Side-chain edits in a minibinder against I-Kappa-B like protein N1

The target was I-Kappa-B like protein N1 from Microplitis demolitor bracovirus: MEFSVRTIINNKVYINGENLLHAMCRHGNSLALSIIAQSINKNYQYLLNEYNREGRKCIHIAAVMHKGQVATELIIILLNFGADVNGRVLCTGDTVLHIAVYLKDYYLAEWLCRRSGININARNICRTHTISNSTEEKR

The starting design, a 68-residue minibinder, was the first baseline: MSKKEEFLEFLKKKIKELEEAAEKGGVDKEIVEEYKNAYRVLIEIVEYFRFDHSDELYEIKENLAKSQ

Computed backbone of the complex, before any changes:
Amino acid sequence: MEFSVRTIINNKVYINGENLLHAMCRHGNSLALSIIAQSINKNYQYLLNEYNREGRKCIHIAAVMHKGQVATELIIILLNFGADVNGRVLCTGDTVLHIAVYLKDYYLAEWLCRRSGININARNICRTHTISNSTEEKR
Amino acid sequence: MSKKEEFLEFLKKKIKELEEAAEKGGVDKEIVEEYKNAYRVLIEIVEYFRFDHSDELYEIKENLAKSQ
Repeated sequence: MEFSVRTIINNKVYINGENLLHAMCRHGNSLALSIIAQSINKNYQYLLNEYNREGRKCIHIAAVMHKGQVATELIIILLNFGADVNGRVLCTGDTVLHIAVYLKDYYLAEWLCRRSGININARNICRTHTISNSTEEKR
Repeated sequence: MSKKEEFLEFLKKKIKELEEAAEKGGVDKEIVEEYKNAYRVLIEIVEYFRFDHSDELYEIKENLAKSQ
């Protein structure tokens, strides 16, 4: 059994097992994240897919820790670096769209629905579709 | 010097360069402060996390040096 070790920086809790991209997304400075994403080559895209000790990828951290334009800016940078918009939390199957809907982040949810390849019918552990409306009703 | 220490020293140098550019004039001081803050965030995160990603930090430093 592993123990989670957490670090507090500027009143932000950082979970042990996080990589650089997790930490950057948790902090929420989009310019800092952009600097990192532009500075490493494609061989380091694997960082986008590593799980922290809660089973979250960095894209999920962006959606959980931030809201609205801030969360959206972070996710834009990650997608441009090669993140999977349909990436799932390990234990729950949540996508960032599930997270946005659960947290009532309407701005982010609407933006996500317009992304190429977004899976609006993904099912998580709660067996809830993120959005299951007709095409005319979708965002 | 470790790759972590080299990266941190490089970031502190970038902040000093931005401060000098702001004093010289001809740059948007609001943008300078945004970049300084971004570099401070990077320093803060790298100092507090035990990263075994020294290759990533080295590559970031080298690419940022080239973009000057």

All structures and outcomes were computational predictions, not laboratory measurements.

The Y35->W variant enlarged a ring on the binder's second helix that lay against target L31 and I35. It was predicted to be the weaker binder and was set aside. Tryptophan kept both partners, while binder E44 and Y48 lost target I9. The larger ring may have altered the seating of the helix, although its own contacts did not explain the loss.

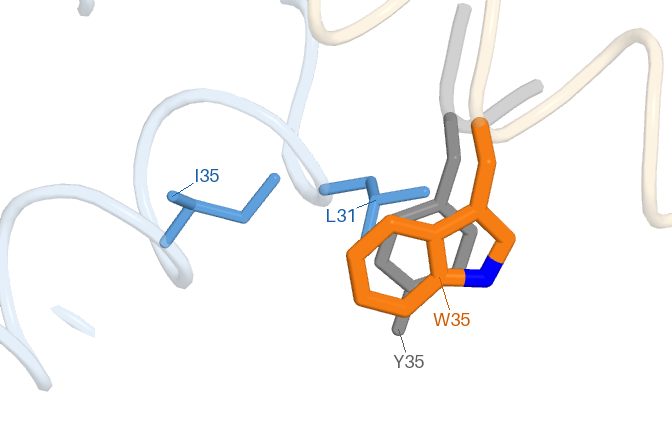
Y35->W beside target L31 and I35, with the old side chain gray, the new one orange and target residues blue. Only one of the repeated predictions is pictured each time, with dashes for its possible hydrogen bonds; the description keeps to bonds found in a majority of the models.

The next variant combined F51->S, E59->N and I60->F. The binder's loop residue F51 had touched target N19 and L20. On the third helix, E59 had hydrogen-bonded to target N41 and rested on Y44, and I60 had met target I36, S39 and I40. The variant was predicted to bind about as well and was not kept. S51 had no lasting partner, N59 hydrogen-bonded to target Y44, and F60 met target L20, I36 and I40, so gains may have offset losses.

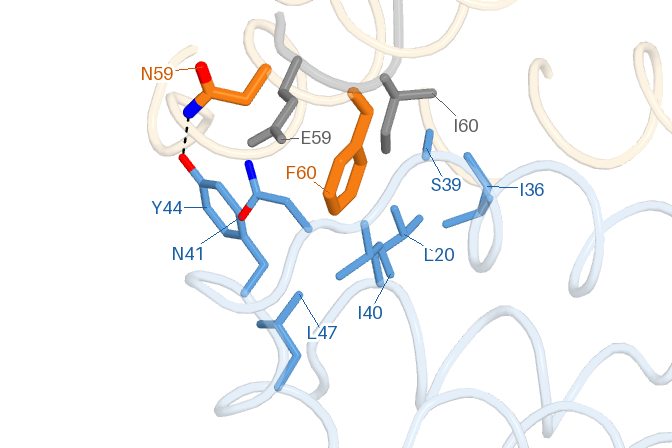
I60->F and E59->N with target L20, I36, S39, I40, N41 and Y44.

E56->L replaced a third-helix glutamate that lay against target Y44 and hydrogen-bonded to Y46. It yielded a binder expected to grip more firmly, which became the baseline. Leucine gave up the hydrogen bond but nestled among target L20, I40 and Y44. This largely nonpolar patch probably suited a hydrocarbon better than a carboxylate, which is costly to remove from water.

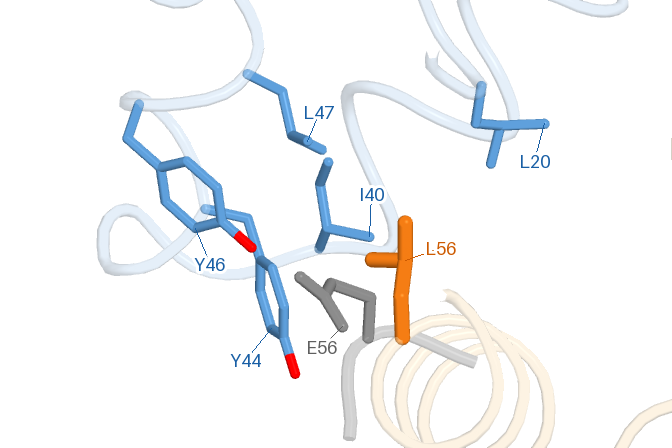
E56->L with target L20, I40, Y44 and Y46.

Y48->S, H53->D and Q68->N altered second-helix, loop and terminal residues that had no persistent contacts in this baseline. Given these edits, the binder was predicted to bind no differently, and they were dropped. S48 grazed target I15, D53 hydrogen-bonded to target Y46, and N68 stayed free. Binder R50 approached the like-charged target K12, possibly cancelling any benefit.

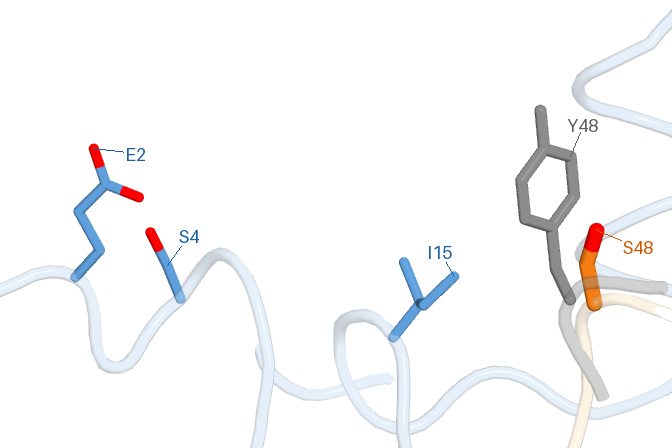
Y48->S with target E2, S4 and I15.

N37->S, F49->N and D52->N came together. Binder N37 had brushed target N29, F49 had lain across target E18, N19, L20 and A23 from the loop, and D52 had been unengaged. The edits left predicted complex formation unaffected, and the baseline stood. N49 only skimmed target Y14, I15 and A23, and the other sites behaved as before. A new salt bridge from binder E44 to target K12 may have compensated for the missing ring.

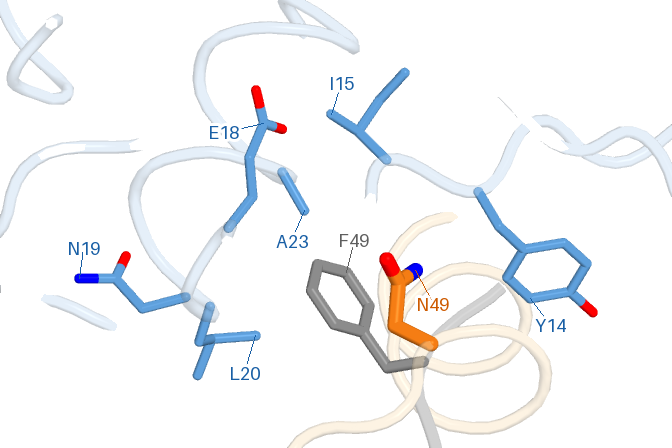
F49->N with target Y14, I15, E18, N19, L20 and A23.

A variant with L42->S, E44->S and Y48->R, all on the second helix, was built next. L42 had sat against target M24, A32 and I36, E44 had grazed target H27, and Y48 had lacked a stable partner. It was modelled as neither stronger nor weaker and was not retained. S42 reached its partners only lightly and S44 was free, but R48 met target I15 and binder R50 engaged target I9 and Y14, perhaps making up for the lost leucine.

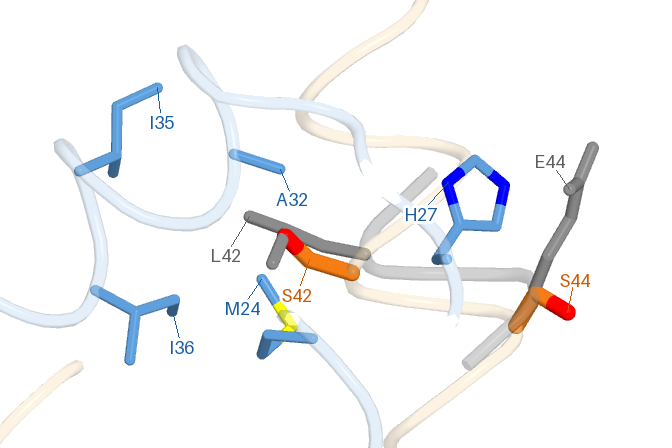
L42->S and E44->S with target M24, H27, A32 and I36.

Y48->S was then tried alone, removing the unengaged ring at the end of the second helix. The variant was predicted to bind about as well, leaving the baseline unchanged. Serine touched target I9 and several other contacts shifted, but the ring appeared dispensable.

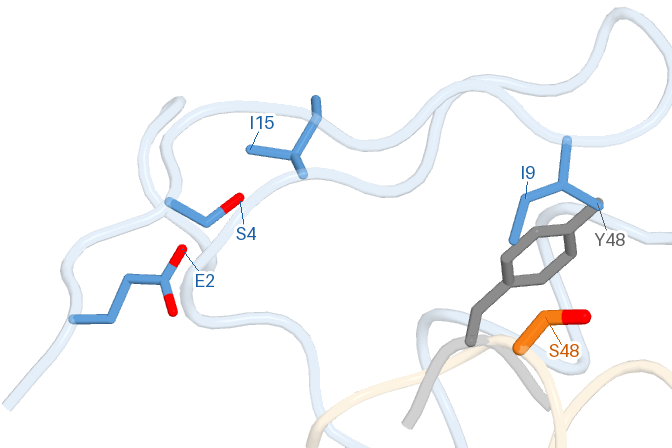
Y48->S with target E2, S4, I9 and I15.

F49->W enlarged the loop residue covering target E18, N19, L20 and A23. The resulting binder was computed to grip just as firmly and was not adopted. Tryptophan reached target V13 and hydrogen-bonded to the backbone of E18 but left L20, apparently an even exchange.

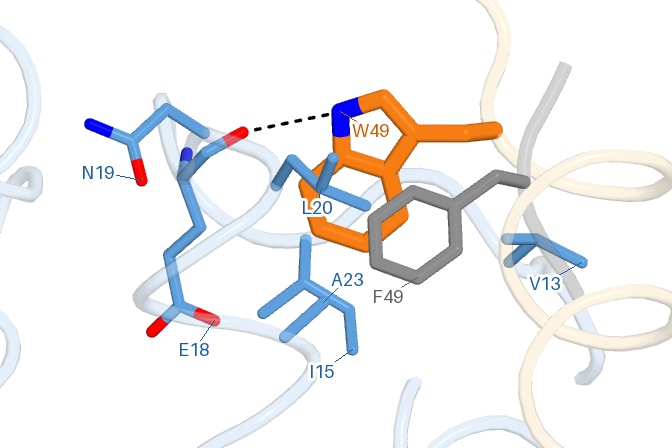
F49->W with target V13, E18, N19, L20 and A23.

D52->V removed a loop charge that had no regular contact with the target. With this edit the binder was expected to bind no differently, and the baseline remained. Valine also found no partner, which suggested that hydrophobicity added little without a surface to cover.

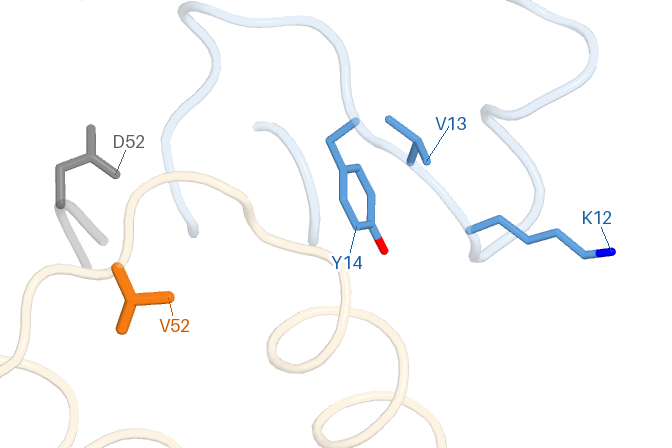
D52->V with target K12, V13 and Y14.

I45->M and H53->R changed a second-helix residue seated on target A23, M24 and H27, and a free loop residue. The pair was predicted to disfavor complex formation and was discarded. Methionine kept those partners and extended to target I9 and Y14, and R53 formed a salt bridge with target E50. However, binder F49 lost target A23 and binder E59 lost its bond to the target N41 backbone. The compact, branched isoleucine may have fitted better, though neither edit was isolated.

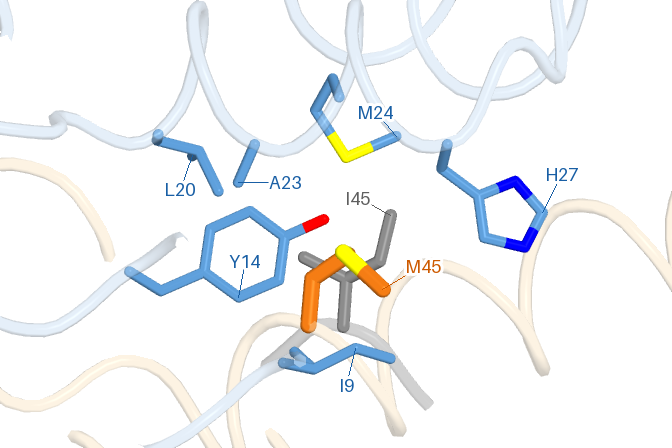
I45->M with target I9, Y14, A23, M24 and H27.

The L42->I and F49->M variant altered the helix residue facing target M24, A32 and I36 and the loop residue over target E18, N19, L20 and A23. It was predicted to be the stronger binder and became the baseline. I42 exchanged target M24 for I35, and M49 settled on target N19 and L20. Branching may have suited the nonpolar target helix, or flexibility the neighboring loop, but the credit could not be divided.

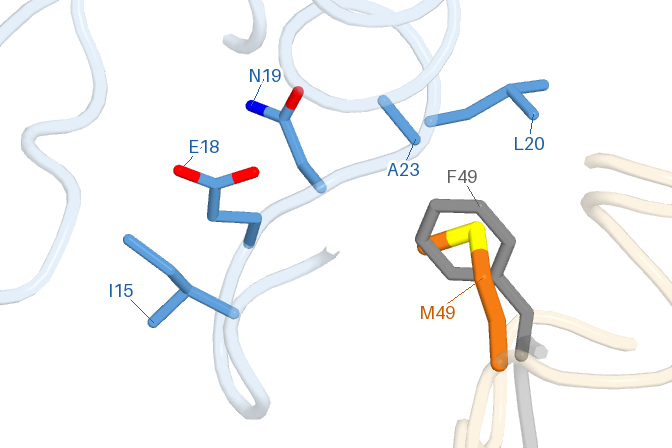
F49->M with target E18, N19, L20 and A23.

A38->Y and N63->L replaced a small second-helix residue against target L31 and A32, and a third-helix residue hydrogen-bonded to the backbone of target S39. The variant was predicted to bind far worse and was rejected. It could not be placed reliably on the target, so its contacts were unknown. Tyrosine may have been too large for the space, and the leucine side chain could not supply the hydrogen bond.

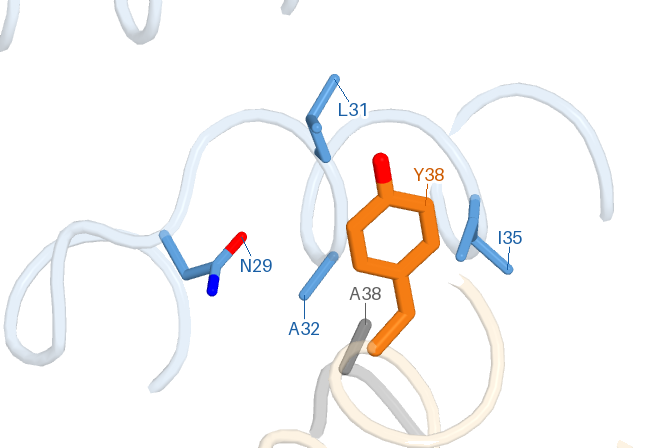
A38->Y with target N29, L31, A32 and I35.

N63->Q lengthened the amide bonded to target S39. It gave a binder modelled to hold on just as firmly, and the baseline was kept. Glutamine still lay against target S39 without the hydrogen bond, implying that the bond was not essential and pointing tentatively to A38->Y in the preceding loss.

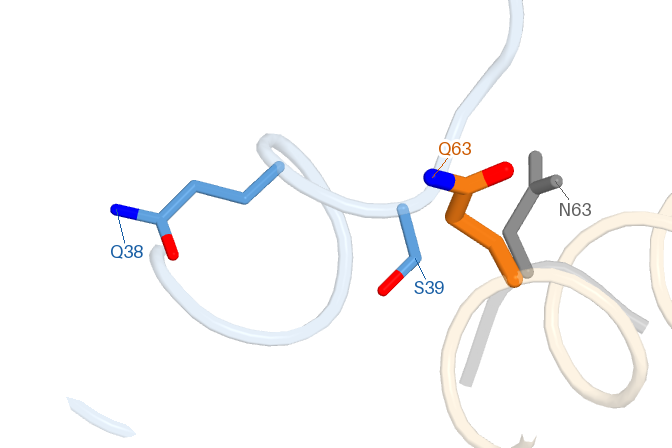
N63->Q with target Q38 and S39.

Y39->I and I45->W both fell on the second helix, where Y39 had touched target I35 and I45 had met target Y14, A23, M24 and H27. Given these edits, the binder was expected to bind worse, and they were dropped. I39 lost contact, W45 moved toward target N19 and L20, and binder M49 lost those same partners. Tryptophan may have displaced the methionine, although removing the tyrosine could also have mattered.

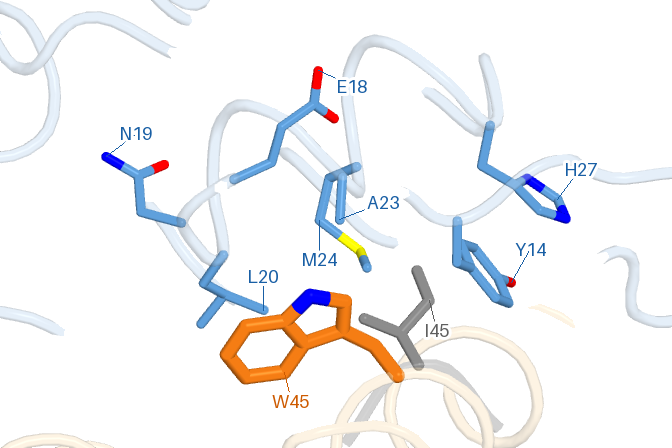
I45->W with target Y14, N19, L20, A23, M24 and H27.

N37->E, L56->E and L64->K introduced charges. N37 had brushed target N29, while on the third helix L56 had covered target L20, I40 and Y44, and L64 target I35 and S39. The edits were predicted to disfavor complex formation strongly and were not kept. The binder shifted position, and none of the new side chains held a contact. Charges facing nonpolar surface were the likely cause, consistent with the earlier gain from E56->L.

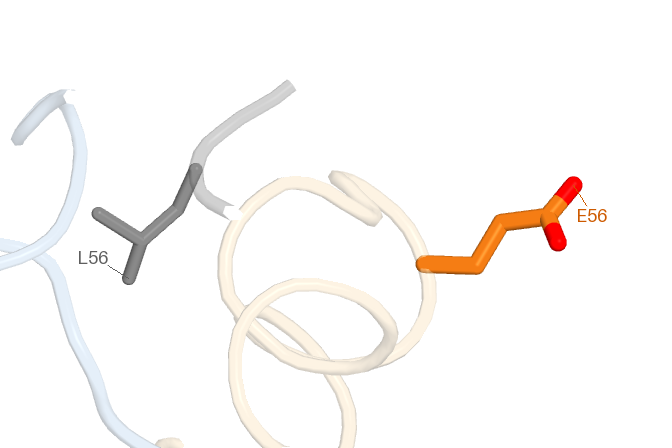
L56->E, with the old binder laid onto the new pose and no target residue near enough to draw.

Another variant carried A38->F, I42->L and E59->H. A38 had faced target L31 and A32, I42 had lain on target A32, I35 and I36, and E59 had engaged target N41 and Y44. It was computed to be much the weaker binder and was set aside. F38 met target A32 and I35, L42 met target M24 and I36, and H59 left target N41 to bond with the backbone of S39. Binder Y35 and Y39 lost their hold on the target helix. As with A38->Y, bulk may have wedged the helices apart, though neither ring was tested alone.

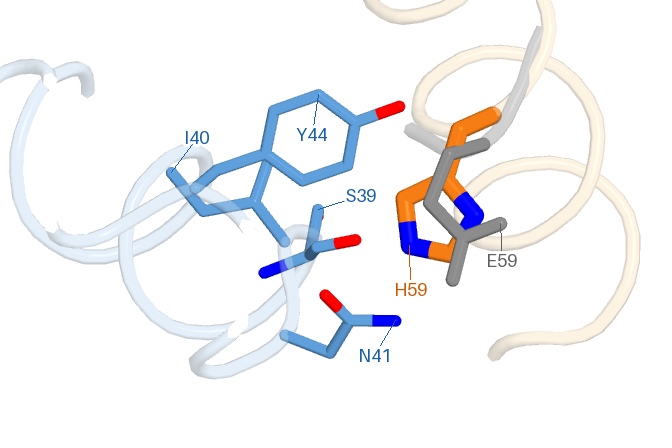
E59->H with target S39, I40, N41 and Y44.

Y39->V, Y48->V and M49->F changed residues that had touched, respectively, target I35, I9, and the N19 and L20 pair. The variant was predicted to bind worse and was discarded. V39 lost contact, V48 met target F3, R6 and I9, and F49 moved to target E18 and A23. Losing either the tyrosine at 39 or the methionine could have been responsible.

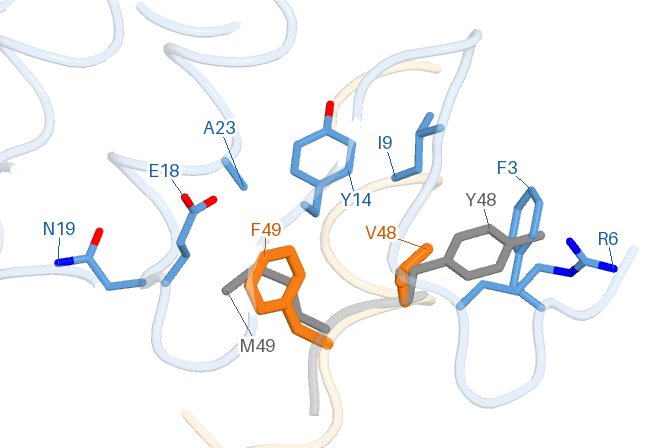
M49->F and Y48->V with target F3, R6, I9, E18, N19 and A23.

E17->L on the first helix accompanied F51->G and D52->I in the loop, all sites without lasting target contacts. They yielded a binder predicted to grip slightly more firmly, which became the baseline. Only I52 reached the target, grazing L20, so the contacts did little to explain the gain.

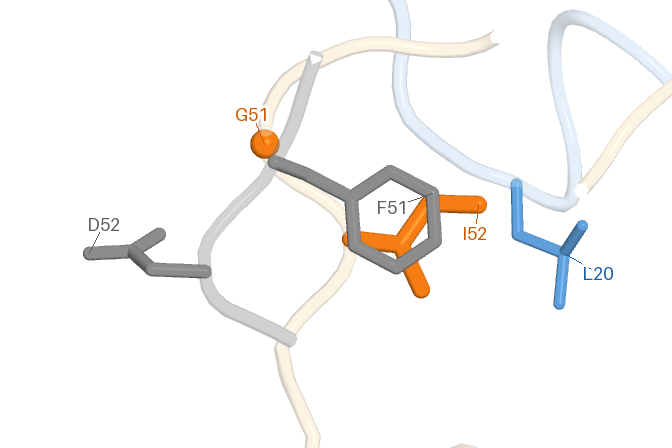
F51->G and D52->I with target L20.

This design was the best overall and was predicted to bind far better than the start, with a confidently modelled interface. It carried E17->L, L42->I, F49->M, F51->G, D52->I and E56->L: MSKKEEFLEFLKKKIKLLEEAAEKGGVDKEIVEEYKNAYRVIIEIVEYMRGIHSDLLYEIKENLAKSQ

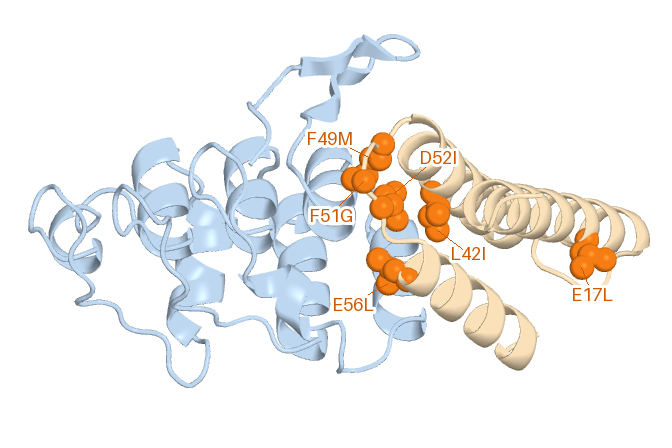
The final complex, with the target pale blue, the binder pale orange and side chains that differ from the start as orange spheres.

Overall, the predictions favored a mostly nonpolar face across the binder's second and third helices. Binder Y35, A38, Y39, V41 and I42 covered the target from H27 to I36, with tyrosine preferred to tryptophan at 35 and, judging from combined edits, a small residue at 38 and tyrosine at 39. The favored designs held isoleucine at 45 against target A23, M24 and H27, and the best paired I42 with a flexible M49 over target N19 and L20. On the third helix, aliphatic L56, I60 and L64 covered target L20, I35, I36, I40 and Y44, and leucine at 56 gave the only gain traced to a single edit. Polar E59 and N63 added hydrogen bonds to target N41 and S39, though these appeared replaceable, and binder positions 44, 48, 51 and 52 tolerated change. The predictions argued against large rings at 38 or 45, charges at 56 or 64, and longer side chains that gained peripheral contacts while unsettling the central fit.